Mutating a minibinder against a phosphatidylethanolamine-binding protein

The target is the phosphatidylethanolamine-binding protein from Caenogastropoda: MAARHVPLVMLFLTSFVLTSWAASCTWQDAANPVSSVDCSHQGSVLTVTYQGHSVTCDQDLSSLDLQTAPRLHWSAAKASQTYLLLMLDPDAPTPCQPNLRYIVHWAAFVMGQNLHVTHEFVAYRSPHPPAGTPAHRYQLFLYEWGSGQSLNDLDLLGQLSSNHLRFDLENFKAVSHLHNEVVAFQIQYSR

The starting binder is: MTRREAYDLIYELSLEEAGGDKKEAIELAQEYVVEAIRRKAELGFPSLREALEDVARDLEEALR

Here is the predicted structure of the unmutated complex.
């Protein structure tokens, strides 16, 4: 496990004060403008397994190793349908001031009940929120892909490979006519 | 600069610090935006954009 690089700006501080700001406001406290994931319906149909541990929707996974992408299973997946999988952090860099919403942690075409990756736009990147901030949500979405999407929509997905910050999900869904969100799931993670 | 340009600059400087490693750059950029948020709140910057510019200036200096 490699030690994380300390940001250069933080090395200039004579007294490193994490406590005055970082723990005061959770995503629940923020009167969250982002729609909640419905774990009783859409989130209950996706099986998510990290390192052999089956996880539940909205579970706090801070004690688990999330370095490797989860295994996914969805029994209702249509065999010949391509799905767009997005894993997004709406709470970056902190939940109450999410000025980097959304950070893209995974973006891929997937198929079959095991949601096998057929093409990656953004390779899986594990949750790594700033230490000492309240837990971030990491939301998994599946959208049906193929009907109503253009080559320009593929180009937009391709552009995520160069900068994964401040992805405008709502605008992307509107422009690409991506209305068929068939699964939504989330976990929480903090360092 | 605009606020969007300030976020882009923070990412570009983070990428330089990370030696081109995009994963590390994204992690660093979050830390730098947290620092900008802190500076705005505690040091009296009138906007987040100005705090981001201040962080970017320090980062540019440190990377020389």
């Amino acid at each position: 496990m490699a030690a994380r690089h300390v940001p250069l700006v933080m090395l200039f501080l004579t007294s490193f004060v994490l406590t005055s700001w970082a723990a005061s406001c959770t995503w629940q406290d923020a009167a969250n403008p982002v729609s909640s994931v419905d774990c009783s319906h859409q989130g209950s149909v996706l099986t998510v397994t990290y390192q052999g541990h089956s996880v539940t929707c909205d579970q706090d996974l801070s004690s688990l190793d999330l370095q490797t992408a989860p295994r996914l299973h969805w029994s209702a997946a249509k065999a010949s349908q391509t799905y767009l999988l997005l894993m997004l952090d709406p709470d970056a860099p902190t939940p109450c001031q999410p000025n980097l919403r959304y950070i893209v942690h995974w973006a891929a075409f997937v198929m079959g009940q095991n949601l096998h990756v057929t093409h990656e736009f953004v390779a899986y990147r594990s949750p790594h929120p700033p230490a000492g901030t309240p837990a971030h949500r990491y939301q998994l979405f599946l959208y049906e892909w193929g009907s109503g999407q253009s080559l320009n929509d593929l180009d937009l997905l391709g552009q995520l490979s160069s900068n994964h910050l401040r992805f405008d999900l709502e605008n992307f869904k509107a422009v690409s006519h991506l209305h068929n969100e068939v699964v939504a799931f989330q976990i929480q993670y903090s360092r | 600069m605009t606020r969007r340009e300030a976020y882009d600059l923070i990412y570009e400087l983070s990428l330089e610090e990370a030696g081109g490693d995009k994963k590390e750059a994204i992690e660093l950029a979050q830390e730098y935006v947290v620092e900008a948020i802190r500076r705005k709140a505690e040091l009296g910057f009138p906007s987040l954009r100005e705090a981001l510019e201040d962080v970017a200036r320090d980062l540019e200096e440190a990377l020389r």

All structures and binding changes here are computational predictions, not measurements.

Can I order the binder with R38M and V55F without worrying about losing binding? No, predicted binding drops sharply. The binder's Arg38, in helix 2, only grazes target Leu13, and Val55, in helix 3, makes no lasting contact. The variant cannot be placed reliably on the target. A bulky phenylalanine might disturb the binder's own packing, but the contacts do not explain the loss.

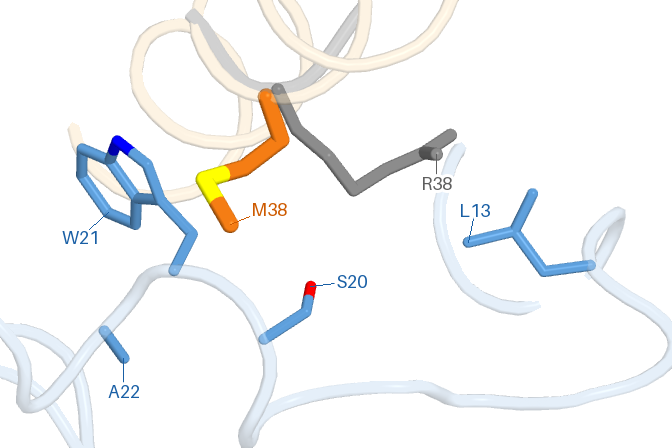
R38M overlaid on the earlier pose near target Leu13 and Trp21, with the old side chain gray, the new one orange and target residues blue. These views use one predicted model apiece and draw its polar contacts as dashes; the text counts only contacts that most of the models share.

With Y11N and Q30F, does the binder become less sticky toward the target? Yes, it is predicted to be far less sticky. The binder's Tyr11, in helix 1, hydrogen-bonds to the backbone of target Ser162 and lies against Asn163 and Leu165. Its Gln30, in helix 2, nestles among target Leu100, Ile103 and Pro130. Asparagine may be too short, or phenylalanine too bulky, and no dependable binding arrangement emerges.

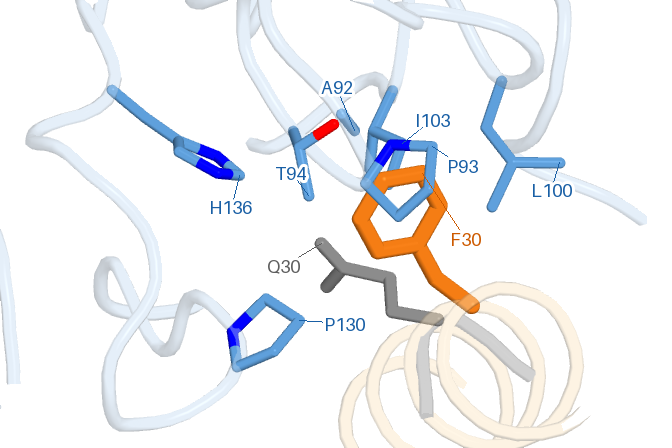
Q30F overlaid on the earlier pose, among target Leu100, Ile103 and Pro130.

Are Y7I and E17M together expected to be affinity-enhancing or affinity-reducing? They are expected to be strongly reducing. In binder helix 1, Tyr7 rests on target Asn99, Leu100 and Arg166, while Glu17 touches target Leu8 and hydrogen-bonds to its backbone. Methionine cannot reproduce that bond and isoleucine reshapes the packing. Either could explain why the variant's position on the target becomes uncertain.

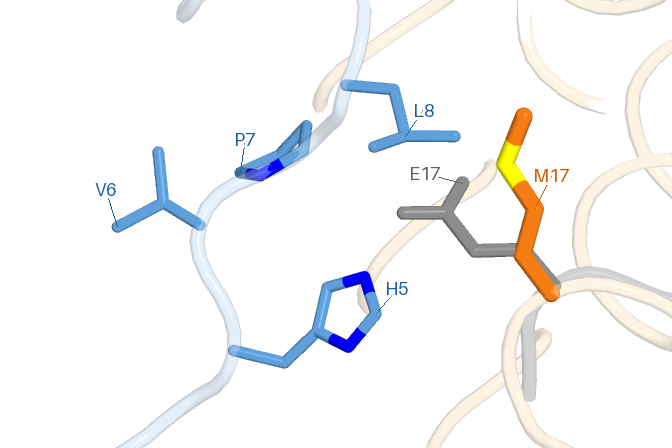
E17M overlaid on the earlier pose, near target Pro7 and Leu8.

Is the pair K23H and Q30V deleterious to binding? Yes, severely so in the prediction. The binder's Lys23, in helix 2, lies along target Arg125, and histidine has less reach. Valine shortens the side chain that meets target Leu100, Ile103 and Pro130. The model finds no convincing complex. Both larger and smaller hydrophobic replacements for Gln30 have now fared badly, hinting that its length and polar tip matter, though each had a companion mutation.

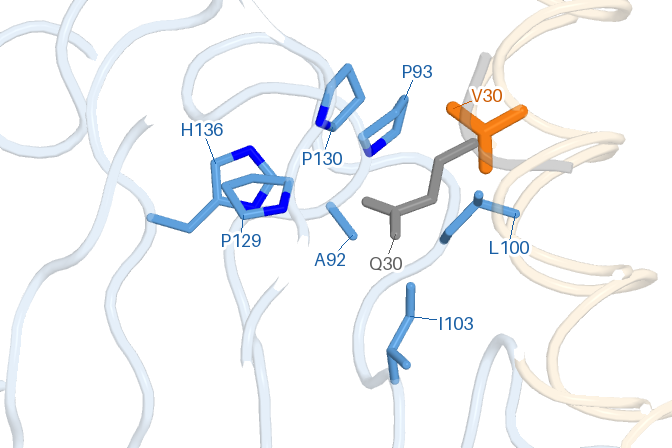
Q30V overlaid on the earlier pose, among target Leu100, Ile103 and Pro130.

Can I order Y11N with L28K and count on keeping binding? No, binding is predicted to fall steeply, with no reliable placement. The binder again gives up the ring that reaches target Ser162 and Leu165. In helix 2, a charged lysine replaces Leu28, a hydrophobic partner for target Pro7. Y11N appearing in two poor variants makes it a suspect, without isolating it.

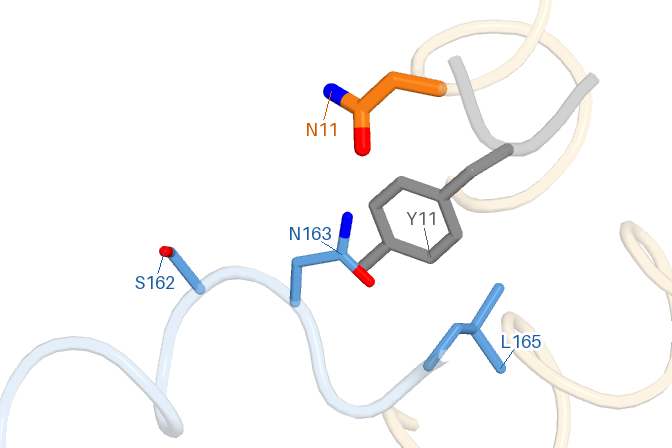
Y11N overlaid on the earlier pose, beside target Ser162, Asn163 and Leu165.

Do E35K and E42R make the binder less sticky? Yes, much less, according to the model. Both sit in binder helix 2, where Glu35 only brushes target Leu13 and Glu42 has no regular partner. The variant finds no clear fit, which these sparse contacts cannot explain. Reversing two charges might upset the binder's own electrostatics.

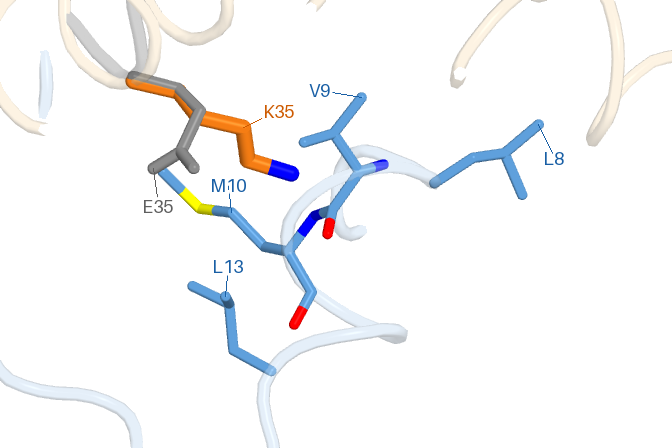
E35K overlaid on the earlier pose, near target Val9 and Leu13.

Should R4D with L48F enhance affinity or reduce it? It is expected to enhance it. The binder's Arg4, in helix 1, had no stable contact, whereas Asp4 forms a salt bridge with target Arg166. In helix 3, Phe48 rests against target Asn99 as Leu48 did. Binder Gln30 also gains target Pro93, while binder Glu17 lets go of target Leu8. Turning a like charge into an opposite one near Arg166 is a plausible cause, though the larger ring may contribute. Both mutations are carried forward.

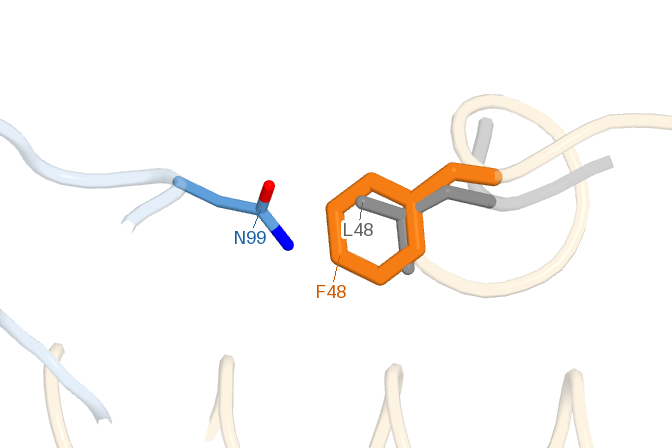
L48F beside target Asn99.

Is Y7L with V34I deleterious to binding? Yes, predicted binding is far weaker than for the best design so far. The binder's Tyr7 lies against target Asn99, Leu100 and Arg166, and its Val34, in helix 2, meets target Pro93 and Pro130. Leucine removes an aromatic ring and isoleucine adds one carbon. These are modest changes, and the contacts do not show why the complex becomes so uncertain.

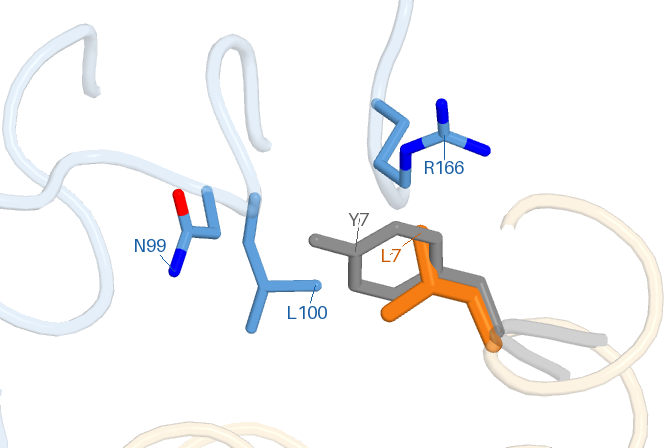
Y7L overlaid on the earlier pose, beside target Asn99, Leu100 and Arg166.

Is it safe to order Y7H with A62I? No, a large loss of binding is predicted. Histidine offers a smaller, more polar ring than the binder's Tyr7 to target Asn99, Leu100 and Arg166. Isoleucine adds bulk in binder helix 3, where Ala62 just reaches target Leu8. No trustworthy arrangement results, and the two effects cannot be separated.

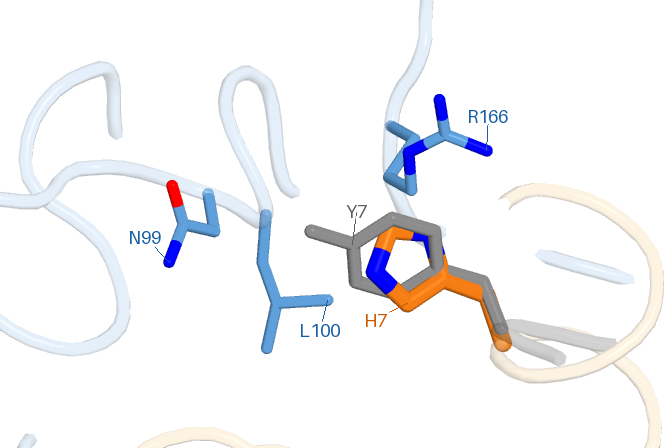
Y7H overlaid on the earlier pose, beside target Asn99, Leu100 and Arg166.

With E27D and A41E, does the binder lose stickiness? No, it is predicted to become stickier. In binder helix 2, the shorter Asp27 keeps Glu27's contact with target His128. Ala41 had no consistent partner, but Glu41 reaches far enough to hydrogen-bond to target Gln97. Binder Ile26 gains target Arg125, while binder Tyr11 loses target Asn163 and binder Lys22 loses its bond to the target's Ser161 backbone. The new polar contact may help outweigh those losses. Both mutations are kept.

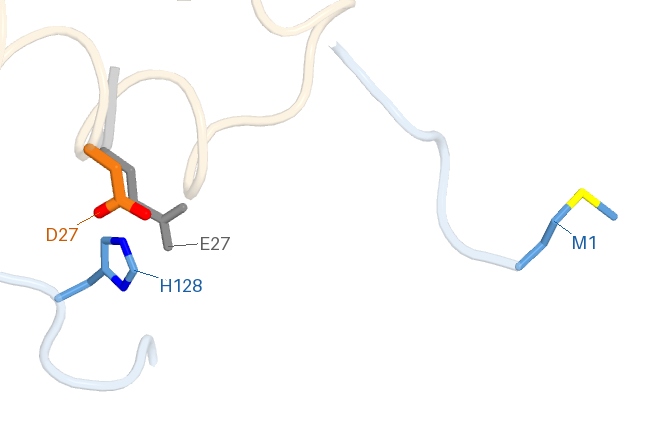
E27D near target Met1 and His128.

On this updated binder, are Y7L and V34I expected to enhance or reduce affinity? They are expected to enhance it. The binder's Leu7 touches target Asn99 and Arg166, where Tyr7 touched Leu100 and Arg166. Binder Ile34 keeps valine's hydrophobic partners, target Leu18, Pro93 and Pro130. Binder Asp4 now also presses against Arg166, and binder Asp8 gains a salt bridge to it, while binder Glu31 loses target Pro130 and a salt bridge to Arg191.

The smaller leucine may let the two acids close around Arg166. Yet this same pair fared very badly before E27D and A41E were present, so any benefit appears to depend on the surrounding sequence. This variant becomes the best design so far.

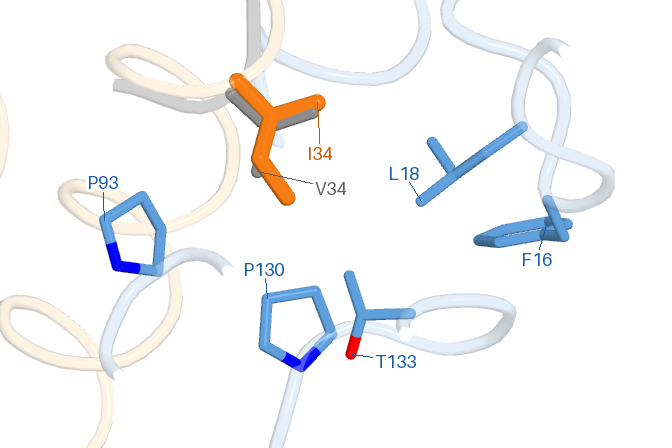
V34I among target Leu18, Pro93 and Pro130.

Are R38A and A62I deleterious to binding? No, they are predicted to be neutral. Binder position 38 has no lasting target contact as either arginine or alanine, and Ile62 loses the contact Ala62 made with target Leu8. Neither side chain seems essential here, and the mutations are not kept.

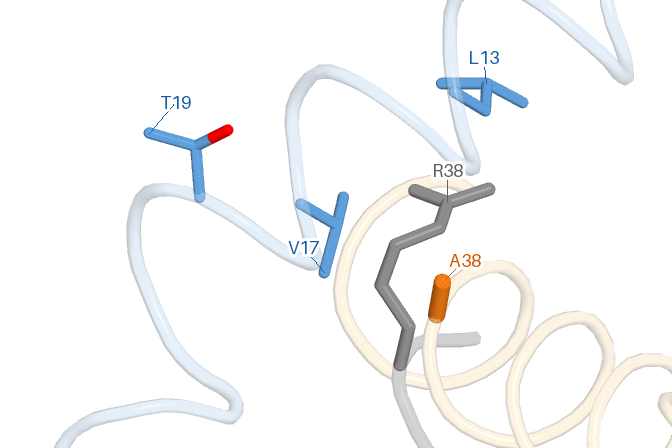
R38A near target Leu13, Val17 and Thr19.

Can I order D8E with K22D without worrying about losing binding? Yes, predicted binding holds steady. In binder helix 1, Glu8 gives up Asp8's salt bridge to target Arg166 and only skims Asn163. In helix 2, Asp22 hydrogen-bonds to target His164, which Lys22 merely grazed. Binder Leu7 also loses target Asn99. The gain and losses may cancel, and the best design so far is unchanged.

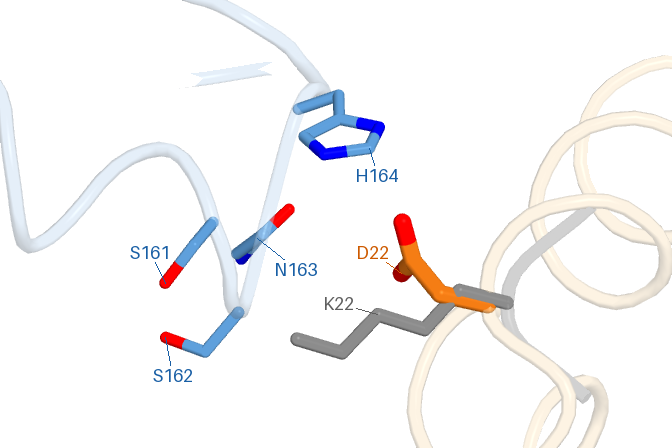
K22D near target Ser161, Ser162 and His164.

Do E42Y and A62G leave the binder less sticky? Yes, the predicted drop is large, and the variant has no well-defined position. The binder's Glu42 only brushes target Thr19, and its Ala62 touches target Leu8. That contact was already lost harmlessly with isoleucine, so glycine loosening helix 3, or tyrosine adding bulk at position 42, seems a likelier cause.

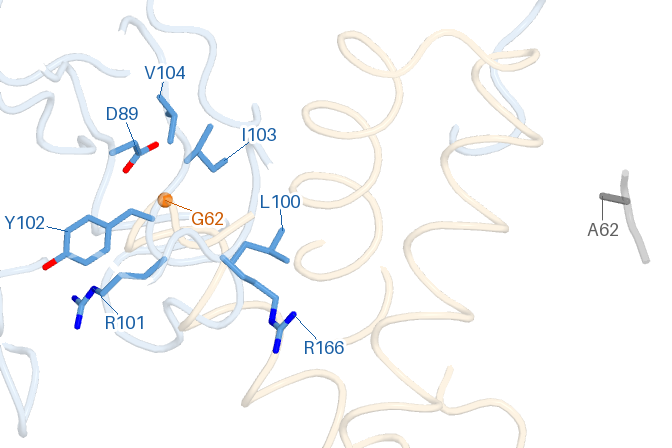
A62G overlaid on the earlier pose, with target Leu100, Ile103 and Arg166 drawn.

Is E31K with I34R expected to be affinity-enhancing or affinity-reducing? It is expected to be heavily reducing. In binder helix 2, Lys31 loses Glu31's light contacts with target Thr14, Pro130 and Ala131. Arg34 still meets target Pro93 and Pro130, adds Thr133 and hydrogen-bonds to the Ala131 backbone, but loses Leu18. The binder shifts, and its Leu7 leaves target Asn99. A new hydrogen bond may be poor compensation for putting a charge on a hydrophobic patch, though Lys31 could share the blame.

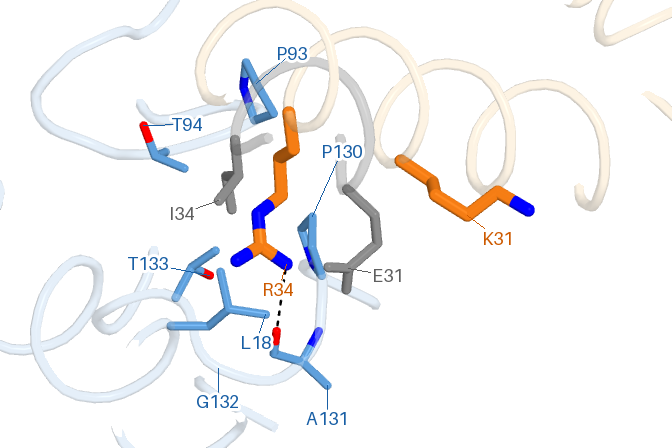
I34R and E31K near target Leu18, Pro93, Pro130 and Ala131.

Is Y32K with E42D deleterious to binding? No, the prediction is neutral. In binder helix 2, Lys32 loses Tyr32's contact with target Val9, and Asp42 loses Glu42's faint contact with Thr19. The binder settles into a different position, suggesting that these contacts are dispensable. Neither mutation is adopted.

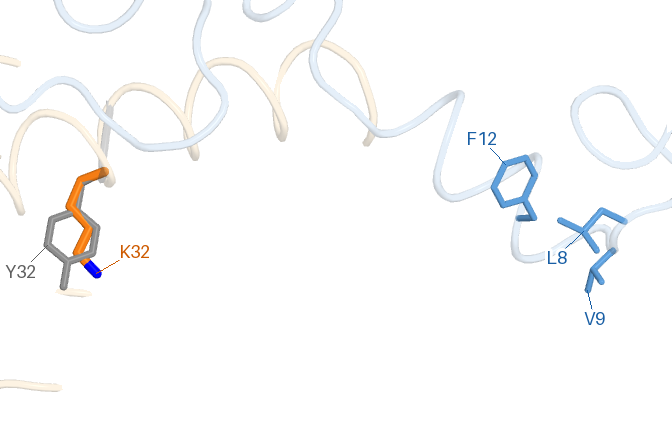
Y32K near target Leu8, Val9 and Phe12.

Could I order E17D with L59K and keep binding? Yes, it is predicted to stay about the same. The binder's Glu17, back against target Pro7 and Leu8 in the best design so far, bonds to the Leu8 backbone, and the shorter Asp17 loses all of this. Position 59, in binder helix 3, has no steady partner before or after. As the binder shifts, Ile34 gains target Thr94, Asp4 lies less closely on target Arg166 and Leu7 leaves target Asn99. The Glu17 bond appears expendable, and the variant is set aside.

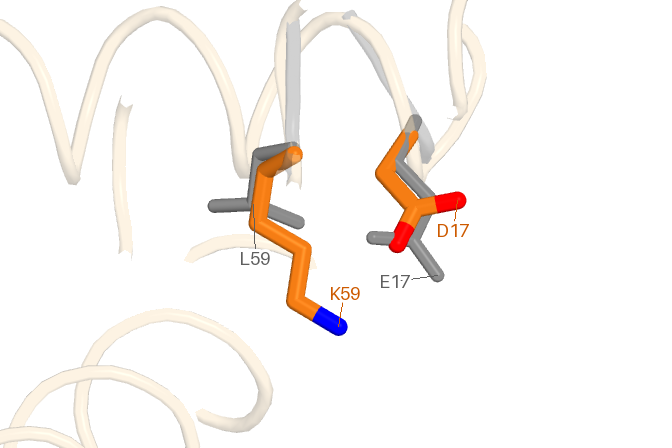
E17D and L59K, with the old binder overlaid on the new pose and no target residue close enough to draw.

With D8N and K22Q, does the binder become less sticky? No, it is predicted to be about equally sticky. Binder Asn8 replaces the salt bridge to target Arg166 with a hydrogen bond, and binder Gln22 bonds to target His164, which lysine only skimmed. Binder Leu7 loses target Asn99. Again, a gain at His164 may offset a weaker hold on Arg166, and the mutations are not carried forward.

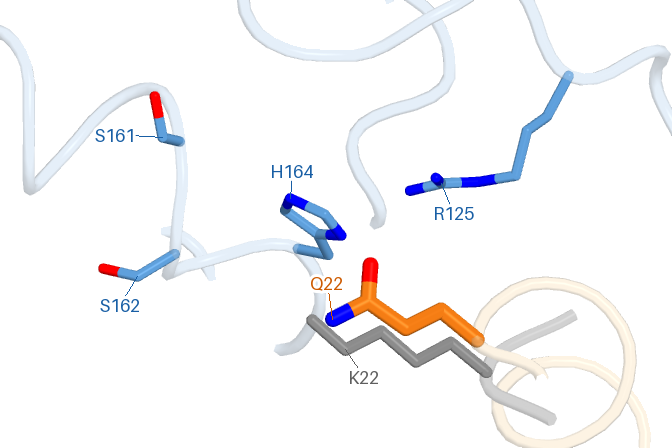
K22Q near target Arg125, Ser162 and His164.

The best design overall carries R4D, Y7L, E27D, V34I, A41E and L48F. It is predicted to bind far better than the start, with a confidently modelled interface: MTRDEALDLIYELSLEEAGGDKKEAIDLAQEYVIEAIRRKEELGFPSFREALEDVARDLEEALR

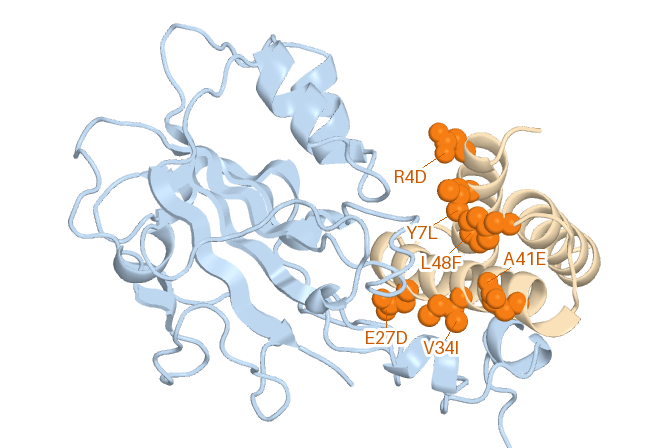
The final complex, with the target pale blue, the binder pale orange and side chains that differ from the start as orange spheres.

What does this target want from a binder? The predictions favor acidic side chains around target Arg166, especially binder Asp4, with Asp8 more replaceable. They favor hydrophobic cover nearby: binder Leu7 and Phe48 at target Asn99, and binder Tyr11 at target Leu165.

Helix 2 carries much of the rest. Its Ile26 meets target Ile103, His164 and Leu165, while its Gln30, Val33 and Ile34 cover the nonpolar patch formed by target Pro93, Leu100 and Pro130. Binder Asp27 hydrogen-bonds to target His128. Glu41 arrived with a predicted gain, although its bond to target Gln97 is not a steady feature of the final model. Contacts with target Pro7, Leu8 and Val9 look more negotiable.

The predictions argue against shortening binder Tyr11, making Gln30 hydrophobic, turning helix 2 glutamates positive, or placing arginine at position 34 or glycine at 62. These warnings all come from paired mutations, and one pair reversed its effect as the binder changed, so each is worth rechecking in a new sequence.